Substitutions in a minibinder against a bacterial nucleotidyltransferase domain-containing protein

A phenylalanine on a helix is the most distinctive residue of this site on the target, a bacterial nucleotidyltransferase domain-containing protein. Alanines, isoleucines and a threonine follow along that helix, with aspartates nearby.

Target sequence: MTFQEIKELSVKIIHEEFAAAGISIKQIILFGSQSRGDAGPDSDWDFLVCVKDELSFPDKAIISAKIQTLLAEKLISADVIIKSEAKLNEERDNVGFITYYALKDGIAV

Starting binder, 92 residues: EEEEEEEEEEVKEEIKELVEDVIDLIRDVIRDVGGDIDDEELDEIISTVEDIVKEIENIALDTLKEKGPKEAIKIAKIALSKIKNFFEKYLQ

Backbone model:
């Protein structure tokens, strides 16, 4: 699969699974090596999914795991990270958080 | 037909072994954190893992039917590796 095909499939699956869970997505950001264009053949895909309200730990874990497993079925190794708008705003200027790098180098998808 | 049932049971057994490894990792991480996790939080973590494992098993068995046992096991390994990473970060 090409870069564009993997990206489009991943975004499709993310939307489908969040919709099935009844959770609205505010934005999906592709970040990491795939967004910078320096990915190798075995590089992971990193997606940050912005939601309006903070989800509970179990809700985040279950939906992330399901999406990551569905992508693994296509041999796509991906991390799906979920952040509320409040968490994004709190973290955006702190280099210790993934949010900083996602907002700096990421691509809205 | 009888060969398909043996393949399905082989995939289920492999998944079970991988799940046991994930549970052992989680228990080891919890032990290293010490007494910072109460019984209610521990129960929530275990229940979440069980729900996730059920989803992974369903997907892997669907993959077995469509693509065969090698692919089903590979998918389970990738998915469980991602769960290990998630709980490692959450617990530490």
């Amino acid at each position: 699969m090409t870069f564009q095909e993997i990206k489009e499939l991943s975004v499709k699956i993310i939307h489908e699974e969040f919709a099935a869970a009844g959770i609205s997505i505010k934005q999906i950001i592709l970040f990491g090596s795939q967004s910078r264009g320096d990915a190798g053949p075995d590089s992971d895909w990193d997606f940050l999914v912005c939601v309006k309200d903070e989800l509970s730990f179990p809700d985040k874990a279950i939906i992330s795991a399901k999406i990551q497993t569905l992508l693994a079925e296509k041999l796509i190794s991906a991390d799906v990270i979920i952040k509320s708008e409040a968490k994004l705003n709190e973290e955006r200027d702190n280099v210790g958080f993934i949010t900083y790098y996602a907002l700096k180098d990421g691509i809205a998808v | 037909e009888e060969e398909e049932e043996e393949e399905e049971e082989e995939v289920k057994e492999e998944i079970k072994e991988l799940v046991e490894d994930v549970i052992d990792l989680i228990r080891d991480v919890i032990r290293d954190v010490g007494g910072d996790i109460d019984d209610e939080e521990l129960d929530e973590i275990i229940s979440t893992v069980e729900d996730i494992v059920k989803e992974i098993e369903n997907i892997a068995l669907d993959t077995l039917k469509e693509k065969g046992p090698k692919e089903a096991i590979k998918i389970a390994k990738i998915a469980l590796s991602k769960i290990k990473n998630f709980f490692e970060k959450y617990l530490q």

The binder meets the target with its second and third helices. All structures and binding effects here come from computation, and none is measured. Each mutant is compared with the parent, meaning the best design so far.

The first mutant has valine in place of Ala79, which lies on binder helix 3 against target Thr69. Once valine is introduced, the design becomes a far weaker binder in the prediction. No reliable bound structure emerges, possibly because the branched side chain lacks room.

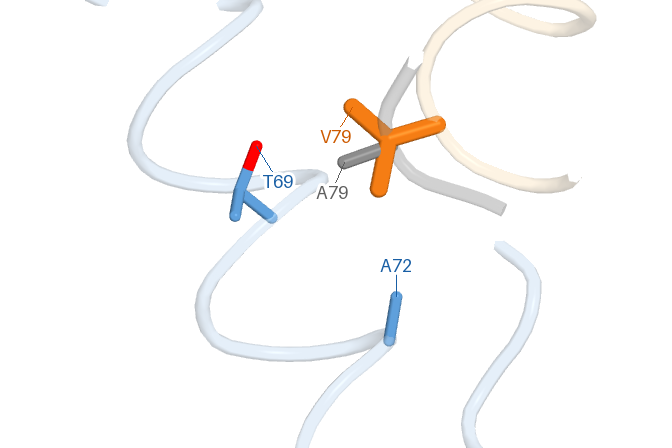
Valine in place of Ala79 near target Thr69 and Ala72, with the old side chain gray, the new one orange and target residues blue. Dashes in these pictures mark polar contacts in a single prediction; the text goes by what most predictions agree on, which may be fewer bonds.

Next is proline in place of Lys82, a helix 3 residue that forms salt bridges with target Asp44 and Asp79 and a hydrogen bond with Ser77. Against the parent, the computed verdict is worse. The binding mode becomes uncertain. Proline removes the positive charge and probably distorts the helix, and either could be responsible.

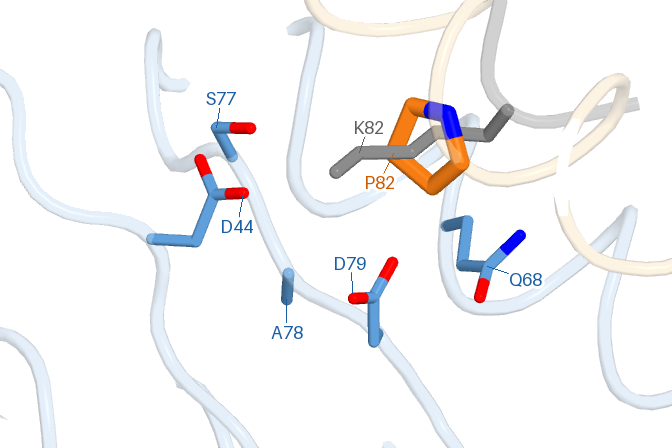
Proline in place of Lys82, with target Asp44, Ser77 and Asp79.

Glutamate in place of Ala79 puts an acid opposite target Thr69. This mutant's predicted affinity comes out far behind the parent's. It finds no convincing placement, which suggests that a long, charged side chain fits poorly between the helices.

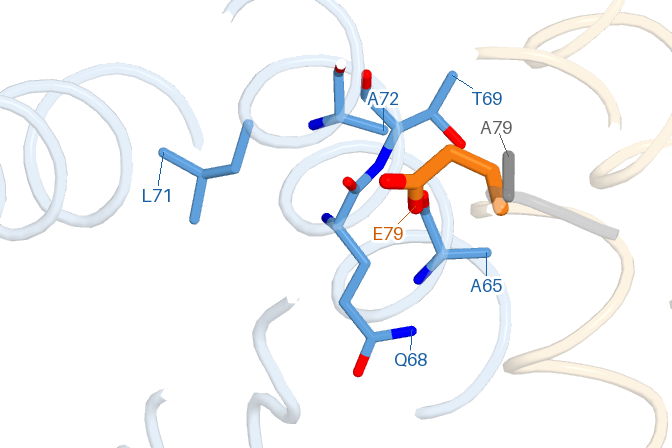
Glutamate in place of Ala79, laid onto the parent's pose, with target Gln68, Thr69 and Ala72.

Let's talk about arginine in place of Leu18, on helix 1, which has no consistent contact with the target. It helps predicted binding, and this mutant becomes the parent. Arginine makes no lasting contact either. Elsewhere, binder Ile78 gains target Leu75 and Ser77, and binder Lys82 gains Ala78, while helix 2 loses some packing on target Ile62, Thr69 and Leu70. The effect looks indirect, and these shifts don't clearly explain it.

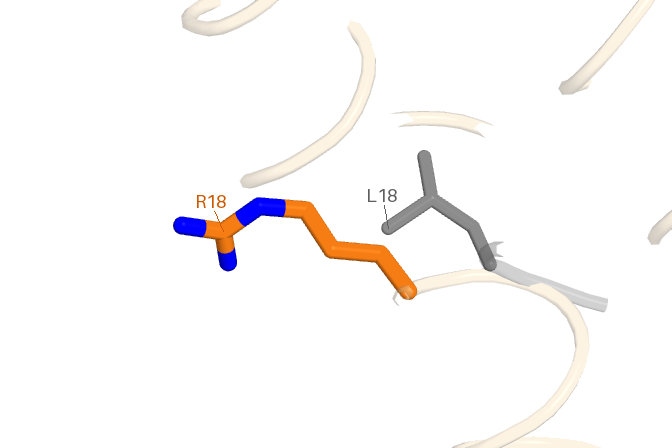
Arginine in place of Leu18, with no target residue close enough to draw.

In the new parent, Ala79 only grazes target Thr69 and Ala72. If leucine goes in its place, binding is expected to drop sharply. The complex cannot be modelled with confidence, so that light contact apparently doesn't mean there is space to fill.

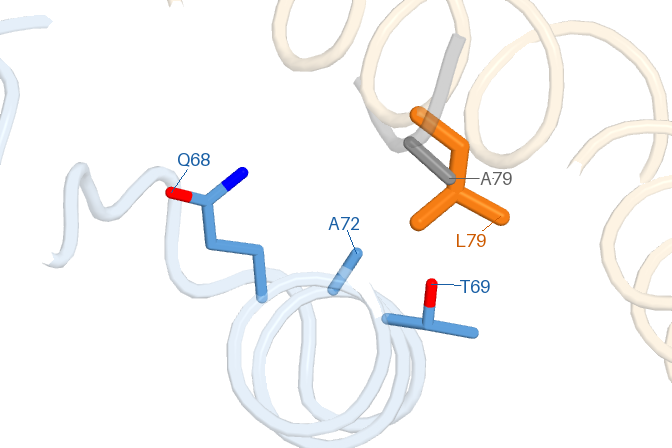
Leucine in place of Ala79, with target Gln68, Thr69 and Ala72.

Phenylalanine in place of Tyr90 takes the hydroxyl off a helix 3 ring that rests on target Phe57. With this substitution, the design becomes a weaker predicted binder. The ring still meets Phe57, which suggests that the hydroxyl contributes something the packing doesn't reveal.

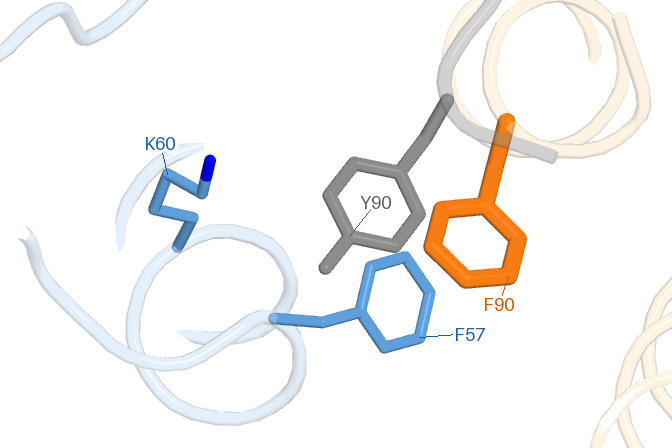
Phenylalanine in place of Tyr90, with target Phe57 and Lys60.

Histidine in place of Tyr90 swaps the same neighbor of target Phe57 for a smaller, polar ring. Mutant versus parent, the prediction reads worse. Histidine leaves Phe57 for target Ile81 and a hydrogen bond to the Ile82 backbone, while helix 2 gains packing and helix 3 loses some elsewhere. Tyrosine may suit this spot by combining a large ring with a polar tip.

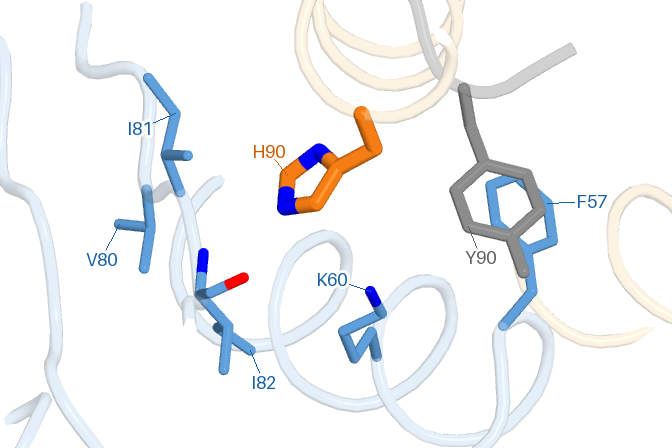
Histidine in place of Tyr90, with target Phe57, Ile81 and Ile82.

Lysine in place of Glu44 reverses a charge on helix 2, where the glutamate leans on target Pro58. Set against the parent, its modelled affinity falls behind. Lysine holds no stable contact, and although other helix 2 residues gain packing, helix 3 loses contacts with target Leu75 and Ser77. Glu44 has no salt bridge to the target, so a shift in seating is a plausible cause.

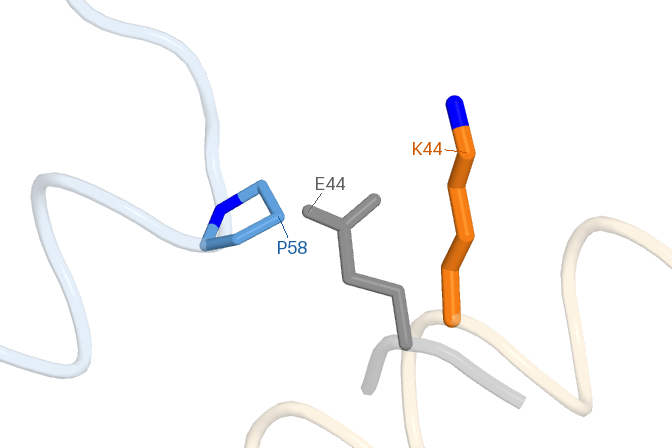
Lysine in place of Glu44, with target Pro58.

Consider methionine in place of Ala79, the residue brushing target Thr69 and Ala72. It badly hurts predicted binding. No dependable pose results, so even a flexible, unbranched side chain seems too large.

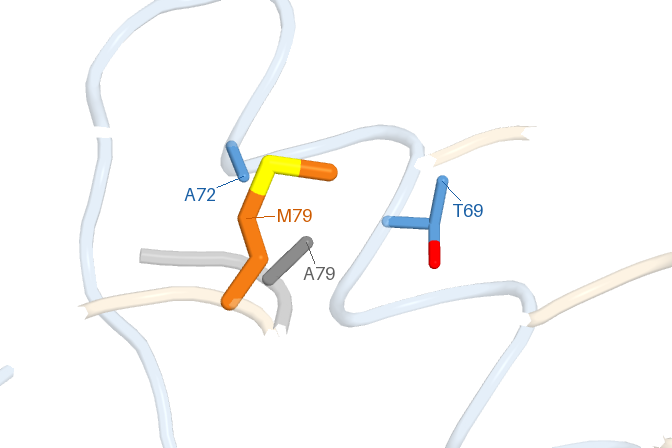
Methionine in place of Ala79, with target Thr69 and Ala72.

Valine in place of Ile45 shortens a helix 2 side chain that touches target Phe57. If this substitution is made, computed binding goes down. Valine no longer reliably reaches the target, and new helix 2 packing on target Pro58, Ile62 and Thr69 apparently cannot make up for that.

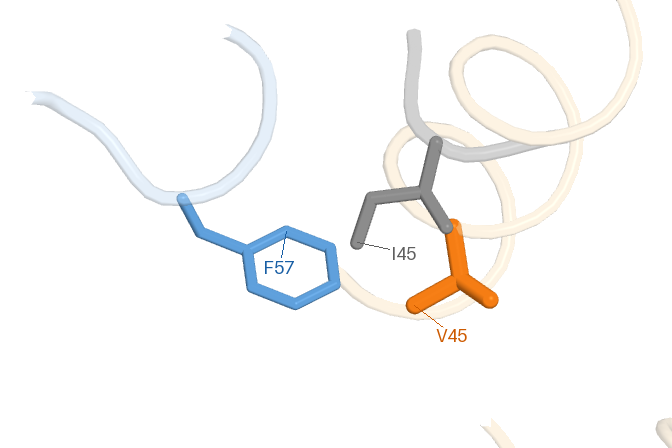
Valine in place of Ile45, with target Phe57.

Valine in place of Thr48 trades a hydroxyl for a methyl on helix 2, where threonine skims target Pro58, Ala61 and Ile62. Once it is in, the design is predicted to bind more weakly. Valine settles against target Phe57 and Pro58, and helix 2 gains packing on Ile62 and Thr69, but contacts with target Glu73 and Leu75 are lost. A closer fit at one end may cost contact at the other.

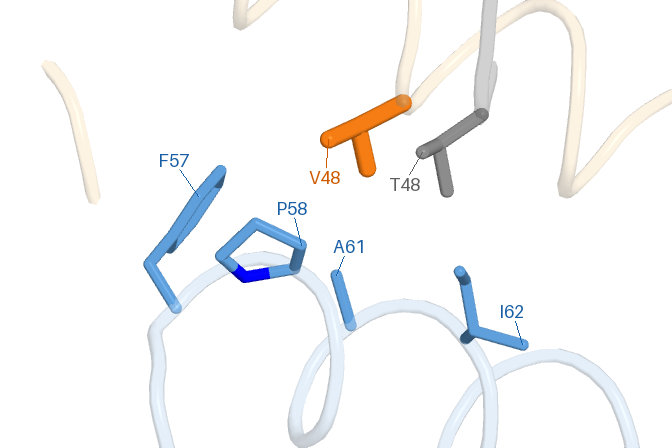
Valine in place of Thr48, with target Phe57, Pro58, Ala61 and Ile62.

Aspartate in place of Ala79 brings a short acid to the light contact with target Thr69 and Ala72. Compared with the parent, the computed result is far worse. No trustworthy pose appears, and the cost of burying a charge probably adds to the crowding.

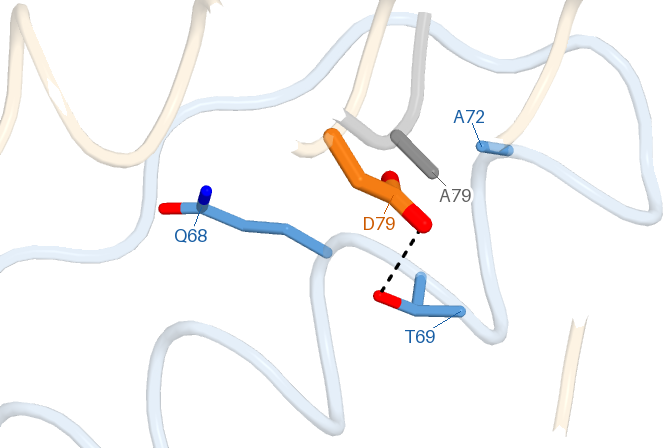
Aspartate in place of Ala79, with target Gln68, Thr69 and Ala72.

Arginine in place of Phe86 replaces a helix 3 ring lying across target Phe57, Lys60, Ala61 and Ser64. Predicted affinity trails the parent's by a wide margin. The binder has no well-defined placement, likely because a charged group now faces a largely nonpolar surface beside a lysine.

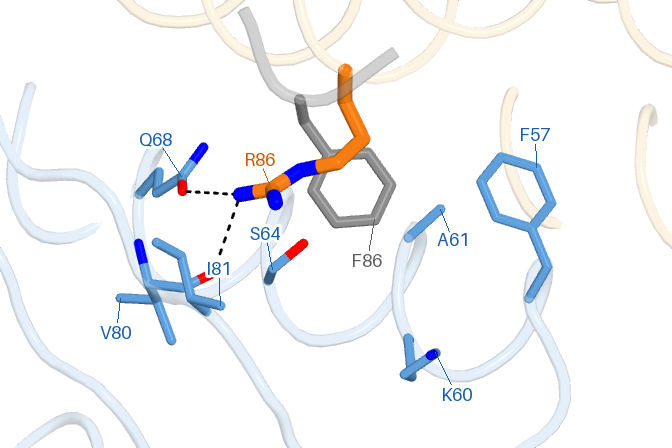
Arginine in place of Phe86, with target Phe57, Lys60, Ala61 and Ser64.

Now take glutamate in place of Ala79 again, this time with Arg18 present and the alanine just reaching target Thr69 and Ala72. It greatly harms modelled binding. The pose is again unresolved, so Arg18 doesn't seem to make this position more accommodating.

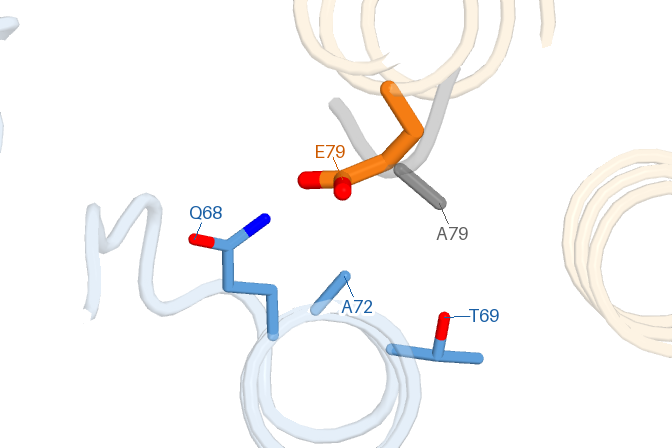
Glutamate in place of Ala79, with target Gln68, Thr69 and Ala72.

Isoleucine in place of Lys89 removes a helix 3 charge that makes only glancing contact with target Asp79. If it is applied, predicted binding goes up, and the substitution joins Arg18 in the parent. Isoleucine nestles against target Ile81 and Ile98. That hydrophobic packing is probably worth more than a loose approach to an acid.

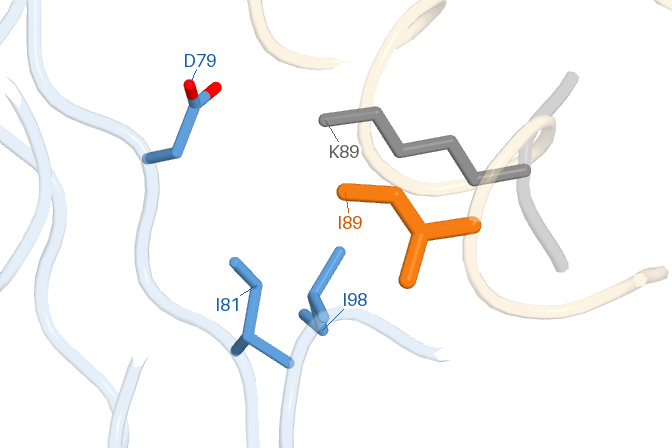
Isoleucine in place of Lys89, with target Asp79, Ile81 and Ile98.

Isoleucine in place of Phe86 puts a smaller hydrophobe where the ring covers target Phe57, Lys60, Ala61 and Ser64. Once it is introduced, the design becomes a tighter predicted binder, and the substitution is kept. Isoleucine contacts target Ala61, Ser64, Ala65 and Gln68. Binder Asp51 and Ile52 gain target Ile62, and binder Glu55 gains Lys66, while binder Ile78 and Ile83 lose target Leu75 and Ala65, respectively. A compact side chain that stays nonpolar, unlike arginine, may let helix 2 sit closer.

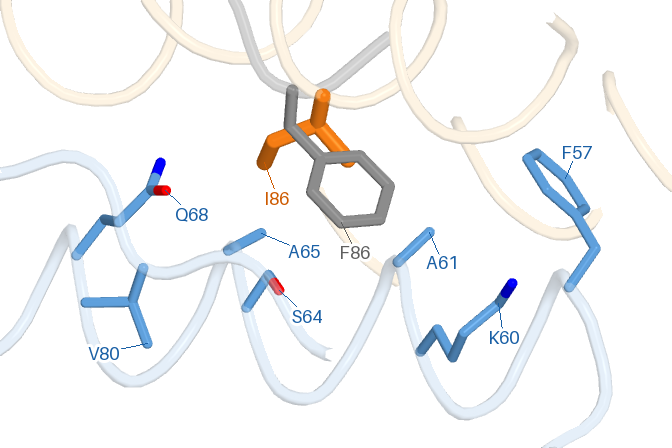
Isoleucine in place of Phe86, with target Ala61, Ser64, Ala65 and Gln68.

The best design overall carries Arg18, Ile86 and Ile89. It is predicted to bind far better than the starting design, and its interface is modelled with confidence.

Final sequence: EEEEEEEEEEVKEEIKERVEDVIDLIRDVIRDVGGDIDDEELDEIISTVEDIVKEIENIALDTLKEKGPKEAIKIAKIALSKIKNIFEIYLQ

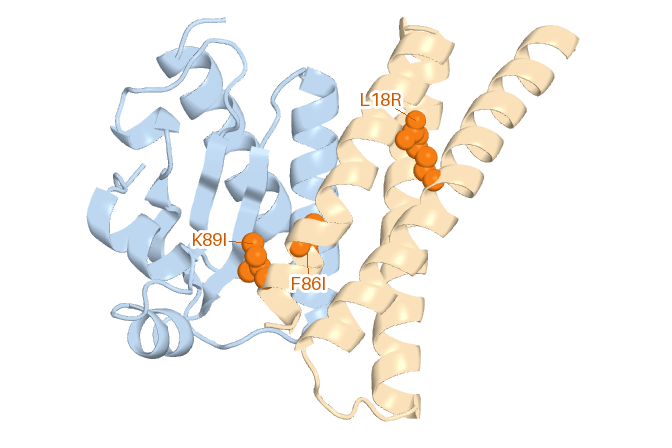
The final complex, with the target pale blue, the binder pale orange and the side chains that differ from the start as orange spheres.

Against this target, the predictions favor a closely fitted, mostly nonpolar face on binder helix 3. Position 79 wants alanine opposite target Thr69, since every larger residue tried fares far worse, whether hydrophobic or acidic. Isoleucine is favored at 86, against the target helix around Ala61 and Ala65, and at 89, against target Ile81 and Ile98. Position 90 prefers tyrosine, which in the final model lies on target Phe57 and hydrogen bonds to Ser64 and the Ile82 backbone. Lys82 supplies a positive charge for target Asp44 and Asp79, though it is only compared with proline.

On helix 2, the predictions favor keeping Glu44, Ile45 and Thr48 near target Phe57 and Pro58. Away from the interface they favor Arg18, for reasons that remain unclear. They argue against bulk at 79, proline at 82, arginine at 86 and lysine at 44, and against assuming that a new contact alone makes a better design.